The target is a PIN domain-containing protein from Streptosporangiales.

Target sequence: MITGHVFDSTALLDLATGKTIYVRARLRASIAQHATIVIPATALARAWQLVPDHGRAVLERLPGMQVVHVDDLDDVIAQQTGLLVTTIPNLGMDAAQAAWSARWRRWPLITAEPDVYKSVPGVRVEQIP

Starting minibinder sequence: SEQEEEDDKKIKEIVKEVIEVLEEAYESGDPDYEKLDKVIKKAIKKIMKLKAKNRDDKEALLIDLAGWRSFPLSTLIEILKEWLE

Computed backbone of the complex, before any changes:
């Protein structure tokens, strides 16, 4: 049974800019189903780096939702994330944390860039159209 | 609670008012986006003060309003009408 989803930085940007309605629909479904949305802290940082001004308010409000959990980057997760990057060197730090967050929970990873995760074993990707 | 039920009605009334302003702007063919921004920001502030039965439904509404410029006006109107259902 799927009880949650992980959003990477591309999913956060899709929601913040309205590029598609897919991530918005997933958020609404998660609220209705009481399912958790996990946002890795490095993905959130990347989204803040790239978000245009008009999308900032969306990113400000999102972590305050009860269905949203932000995965911290503590020393244990930093080690696991860093080790993953050494084995898959084209993987950015934010994508590595997102992959780690999704893999250990066995939850789908919502992304606009599924090819980024092709070489990461055990990650189930749900592509934003 | 009785306050949450009353506040839900107030939220719906605020959403209806926003829809009316958006429909007028859409029908004009030349929307004043600065005016719309002020109207929507005011609606957000009012809704934030109200208690909803479902906190996340309220936050999702606030997210839609905060990101309003990301949608064509006709799409935004449809989104807000769905909130009234």
């Amino acid at each position: 049974m799927i009880t949650g989803h992980v959003f990477d930085s591309t999913a956060l940007l899709d929601l913040a800019t309205g590029k598609t309605i897919y991530v918005r629909a997933r958020l609404r479904a998660s609220i209705a189903q009481h399912a958790t949305i996990v946002i890795p802290a490095t993905a959130l940082a990347r989204a803040w780096q790239l978000v245009p001004d008009h999308g900032r308010a969306v990113l400000e409000r999102l972590p305050g939702m009860q269905v949203v959990h932000v995965d911290d980057l503590d020393d244990v997760i930093a080690q696991q994330t860093g080790l993953l990057v050494t084995t898959i060197p084209n993987l950015g730090m934010d994508a590595a944390q997102a992959a780690w967050s999704a893999r250990w929970r066995r939850w789908p990873l919502i992304t606009a860039e599924p090819d980024v995760y092709k070489s990461v074993p055990g990650v189930r990707v749900e592509q934003i159209p | 609670s009785e306050q949450e039920e009353e506040d839900d009605k107030k939220i719906k009334e605020i959403v209806k008012e926003v829809i009316e302003v958006l429909e007028e702007a859409y029908e004009s063919g030349d929307p004043d986006y600065e005016k719309l921004d002020k109207v929507i920001k005011k609606a957000i502030k009012k809704i934030m003060k109200l208690k909803a039965k479902n906190r996340d439904d309220k936050e999702a509404l606030l997210i839609d309003l905060a990101g309003w410029r990301s949608f064509p006006l006709s799409t935004l109107i449809e989104i807000l009408k769905e909130w009234l259902e």

All structures and binding effects described here are predicted by computation, not measured in a laboratory.

M48W — predicted call: worse than the starting design. M48, on the binder's second helix, rests against target R61. With tryptophan there, the complex has no reliable predicted arrangement. A large, rigid ring may fit beside the arginine less easily than a flexible methionine does.

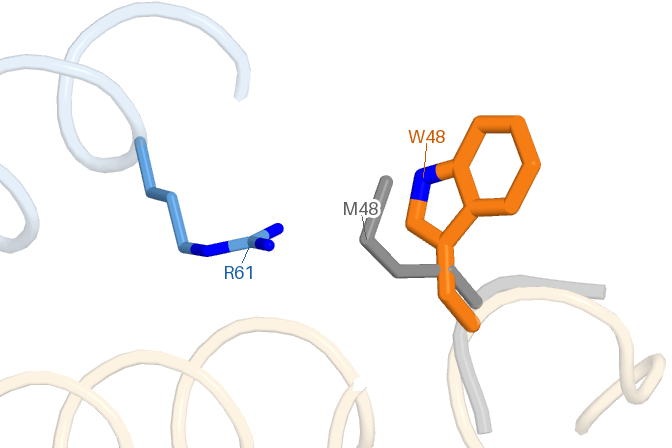
M48W beside target R61, with the old side chain in gray, the new one in orange and target residues in blue. Here and below, any dashes link polar atoms that lie close in one sampled model; the discussion ignores those that don't recur across predictions.

Introduced into the starting design, D64N produces a loss in predicted binding. D64, on binder helix 3, lies against target R24 and forms a salt bridge with it. The asparagine candidate cannot be placed with confidence. Because the mutation keeps the size and removes the charge, the charge is probably what matters.

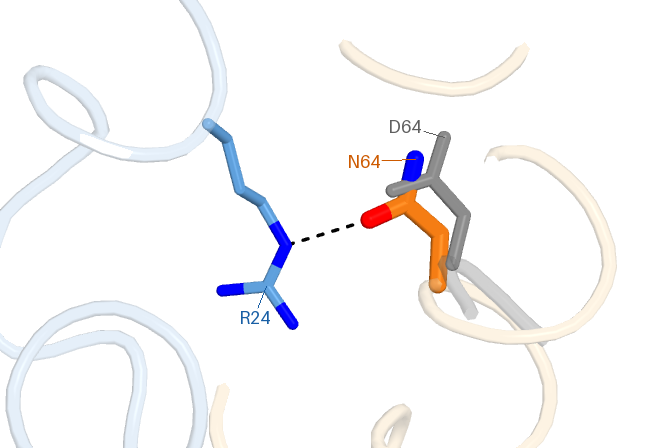
D64N on the binder, shown with target R24.

In silico, the N54L candidate's affinity declines relative to the starting design. N54 sits in a binder loop and has no lasting contact with the target, yet leucine leaves the binding mode uncertain. The contacts do not explain this loss.

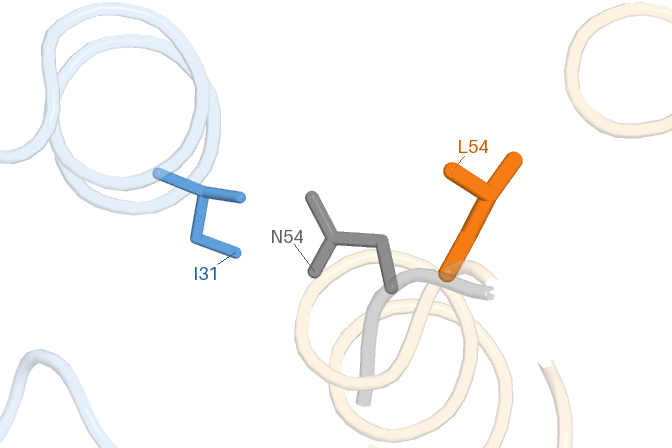
The loop mutation N54L, with target I31.

For E59R + I79L, the computed consequence for complex formation is a large loss. E59, on binder helix 3, forms a salt bridge with target R61 and touches M65, while I79, on helix 4, leans on target R24. No dependable complex emerges for the pair. Putting an arginine opposite R61 plausibly turns attraction into repulsion, but the two mutations' effects cannot be separated.

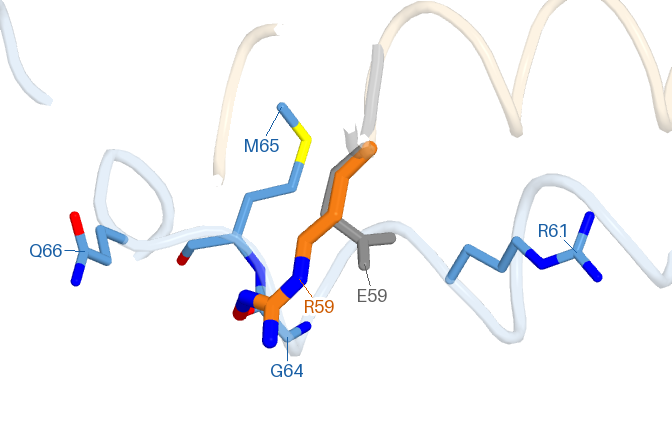
E59R with target R61, G64, M65 and Q66.

I63R — predicted call: far worse. I63, on binder helix 3, nestles against target V58, R61 and L62, and the arginine candidate has no well-defined position on the target. The likely reason is that a charged group lands on a largely nonpolar patch, next to another positive charge.

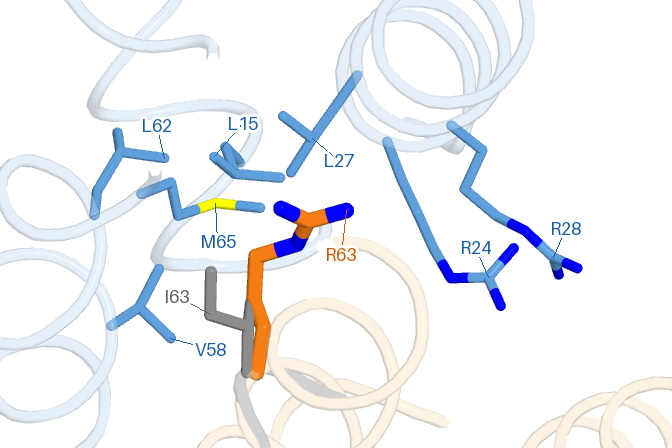
I63R laid onto the earlier design's pose, among target residues including L27, V58, L62 and M65.

Placed in the starting design, I63E produces a large loss in modelled binding. Glutamate might seem a partner for target R61, but no trustworthy interface replaces the isoleucine's packing with V58, R61 and L62. Since both charges fare badly, the position appears to need a hydrophobic side chain.

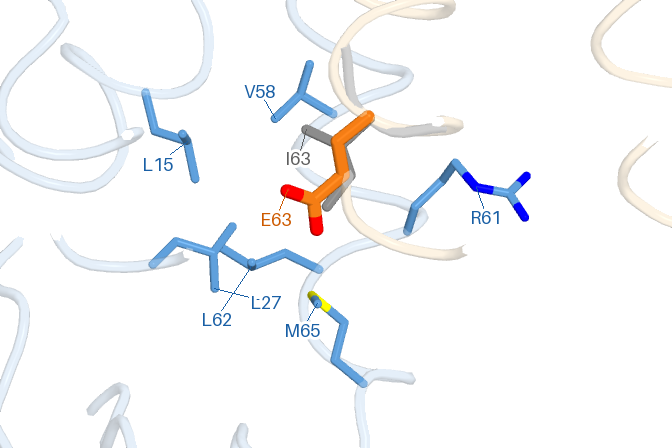
I63E overlaid on the earlier design's pose, with target residues including V58, R61 and L62.

The computed affinity of D56Q + D64W falls far below that of the starting design. D56, early in binder helix 3, touches target I31, M65 and Q66 and hydrogen-bonds to the backbone of Q66 and V67. The candidate's placement is unresolved. A longer glutamine could spoil those bonds, and tryptophan cannot keep D64's salt bridge with target R24, so either or both may be responsible.

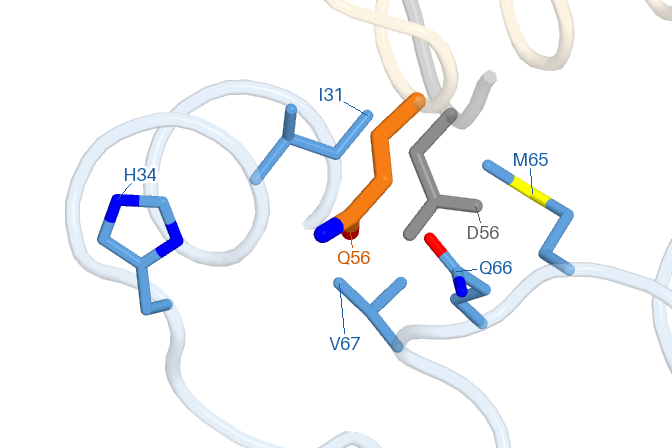
D56Q with target I31, H34, M65, Q66 and V67.

For D57Y, the prediction is essentially no difference in complex formation. D57, on binder helix 3, only grazes target I31, whereas tyrosine settles against it. The fuller contact brings no evident benefit, and the starting design remains the best so far.

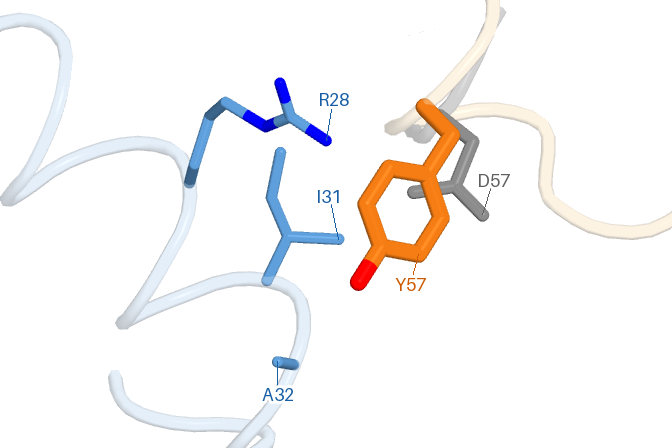
D57Y near target R28, I31 and A32.

S70F — predicted call: worse. S70, at the end of binder helix 3, touches target T17 and hydrogen-bonds to its backbone. With phenylalanine, the modelled docking becomes unreliable. The ring has no hydroxyl to make that bond and may be too bulky for so close an approach to the main chain.

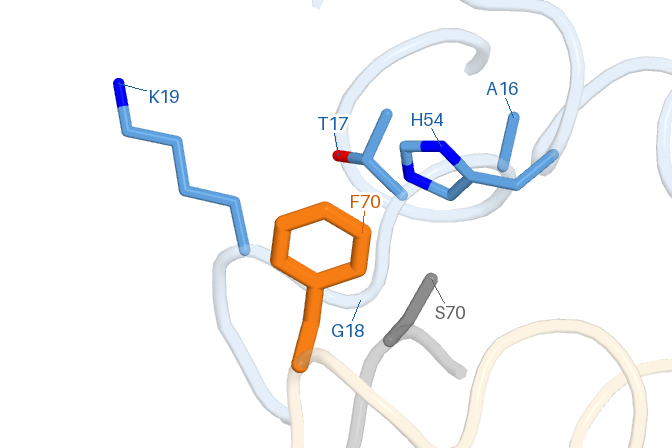
S70F with target A16, T17, G18, K19 and H54.

Introduced into the starting design, I79F produces a gain in predicted binding. Both side chains reach from binder helix 4 to target R24, but a flat aromatic ring may offer the arginine a better surface. Elsewhere, binder R55 gains a hydrogen bond to the backbone of target G64, and binder D64 loses its packing against R24 while keeping the salt bridge. I79F is carried forward.

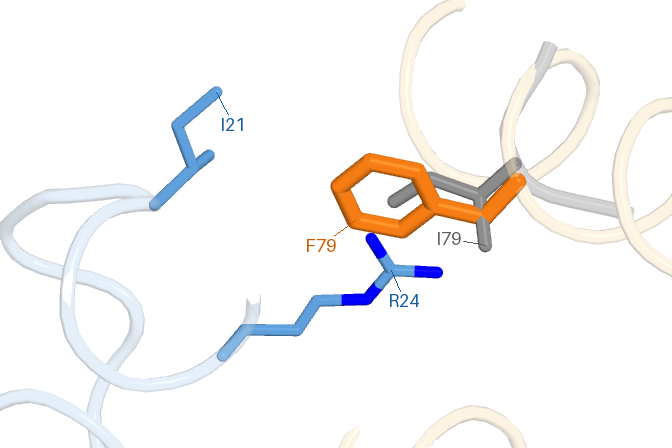
I79F beside target I21 and R24.

In silico, the affinity of D64E + F79L drops sharply relative to the best design so far. Both mutations alter binder partners of target R24, the aspartate that pairs with its charge and the ring that lies against it. No convincing complex is predicted. Glutamate keeps the charge but reaches farther, and leucine is hydrophobic without being aromatic. Shape may therefore matter here, though neither mutation is tested alone.

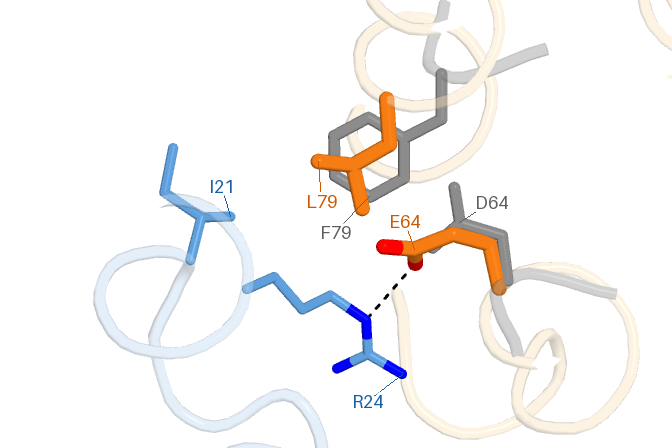
D64E + F79L with target I21 and R24.

For E82K, the modelled effect on complex formation is a loss. E82, on binder helix 4, forms a salt bridge with target R28 in the starting design, but in the best design so far it merely brushes target R24. Lysine makes only a glancing contact with R28. Binder D56 and F79 pick up contacts with target V67 and I21 respectively, while binder R69 loses target H54. A positive charge near these arginines is probably unfavorable even without close contact.

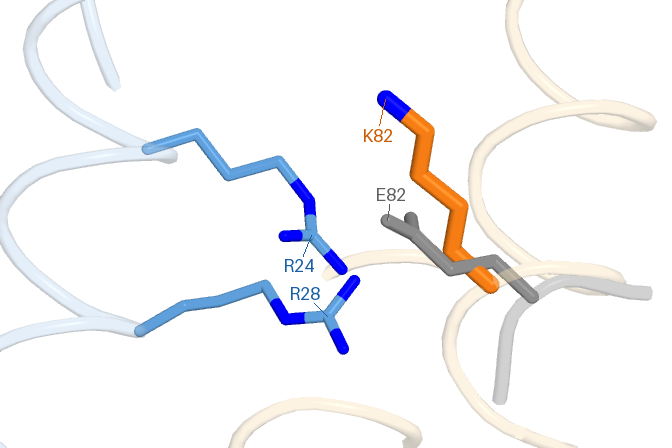
E82K with target R24 and R28.

R55P — predicted call: far better. Binder R55 touches target Q66 and hydrogen-bonds to the backbone of G64. Proline keeps only the Q66 contact, so the contacts do not account for the gain. Position 55 lies at the start of helix 3, where proline is often well accommodated, and its rigidity may steady neighboring D56. R55P joins I79F in the best design so far.

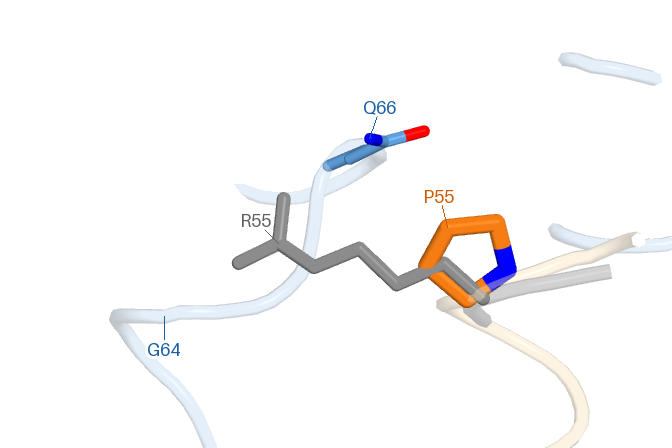
R55P next to target G64 and Q66.

Added to the best design so far, F79D produces a large loss in expected binding. The binder ring that lies against target R24 is gone, and the prediction no longer settles on a clear complex. Although aspartate could in principle pair with arginine, this position seems to need a broad packing surface more than an opposite charge.

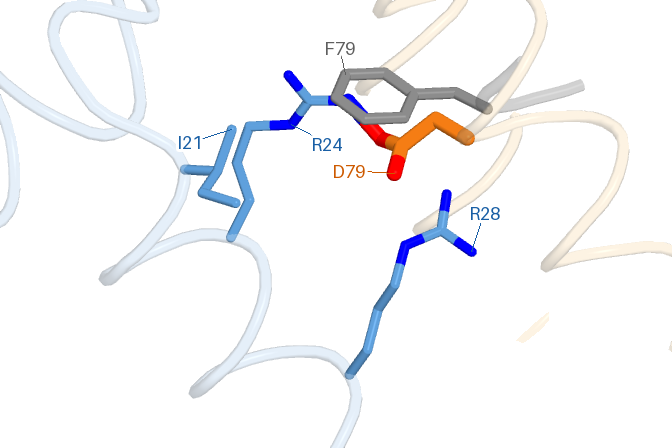
F79D with target I21, R24 and R28.

The computed affinity of E78S + F79L declines steeply against the best design so far. Position 78, on binder helix 4, has no persistent target contact as either glutamate or serine. Leucine at 79 loses hold of target R24, and binder S70 loses a hydrogen bond to the backbone of target A16. The contacts point toward F79L, but serine could also weaken the helix.

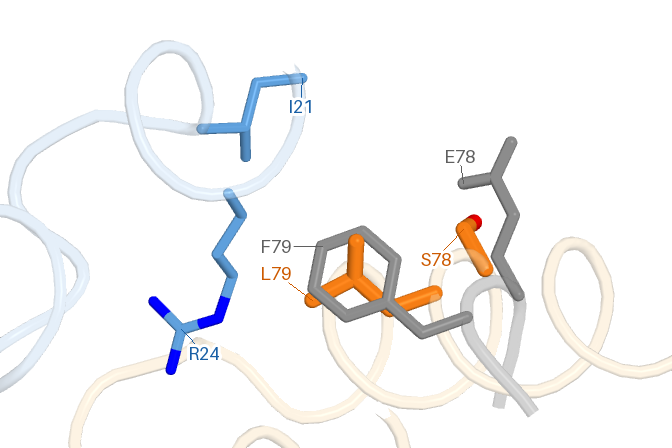
E78S + F79L, shown with target I21 and R24.

For D57M, predicted complex formation is about the same. Methionine turns the binder's faint touch on target I31 into steady packing, as tyrosine does, and again there is no evident gain. D57 stays.

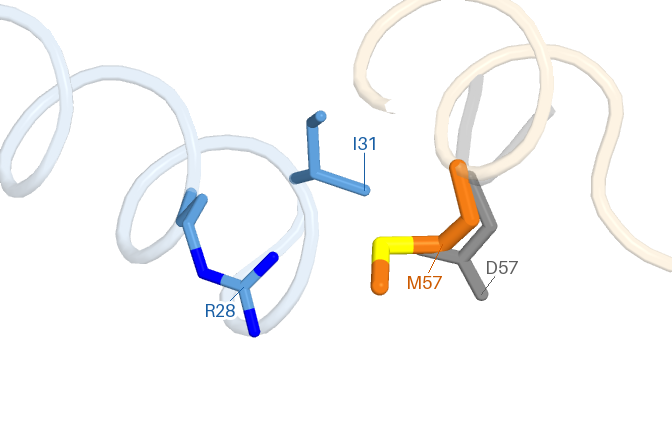
D57M near target R28 and I31.

M48E + F71Y — predicted call: better. In the best design so far, binder M48 scarcely reaches target R61, whereas glutamate forms a salt bridge with it. Binder residue 71, in the loop after helix 3, rests on target G18 as either phenylalanine or tyrosine. The new charge pair is a plausible explanation, but no candidate separates it from the added hydroxyl. Both mutations are kept.

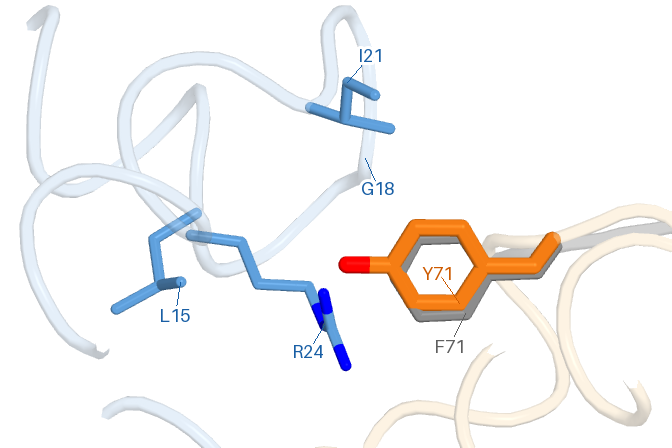
F71Y with target L15, G18, I21 and R24.

The best design overall is M48E + R55P + F71Y + I79F. It has a confidently modelled interface and is predicted to bind far better than the starting design.

Final sequence: SEQEEEDDKKIKEIVKEVIEVLEEAYESGDPDYEKLDKVIKKAIKKIEKLKAKNPDDKEALLIDLAGWRSYPLSTLIEFLKEWLE

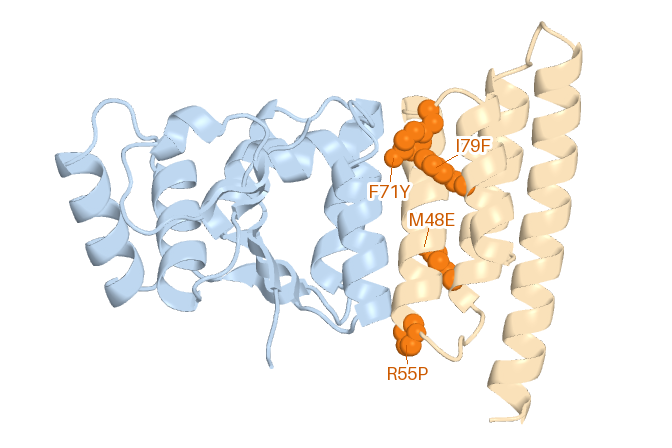
The whole final complex, with the target in pale blue, the binder in pale orange and the side chains that differ from the start as orange spheres.

The predictions favor a binder that lays helix 3 along the target, with a hydrophobic center and acidic residues around it. I63 supplies that center against target V58, R61 and L62, supported by binder L62 and A66. In the final model, binder E48 and E59 pair with target R61, and binder D64 pairs with target R24 and R28. On helix 4, phenylalanine is the favored residue among those tried at 79, where it lies against R24.

At the ends of helix 3, the predictions favor short polar side chains that bond to the target's backbone: D56 to target Q66 and V67, and S70 to target A16 and T17. Proline is strongly favored over arginine at binder position 55. An aromatic residue at 71 covers target G18, although tyrosine's own contribution is unknown. Binder position 57 tolerates larger side chains without profiting from them.

The binder changes to avoid, on these predictions, are a charge of either sign at 63, loss of the charge at 64, aspartate at 79, lysine at 82, bulky rings at 48 or 70, and leucine at 54. Leucine at 79 scores no success in any pairing, but it is never tried alone. The same caution applies to E59R, D56Q, D64E, D64W and E78S, each seen only within a pair predicted to bind far worse.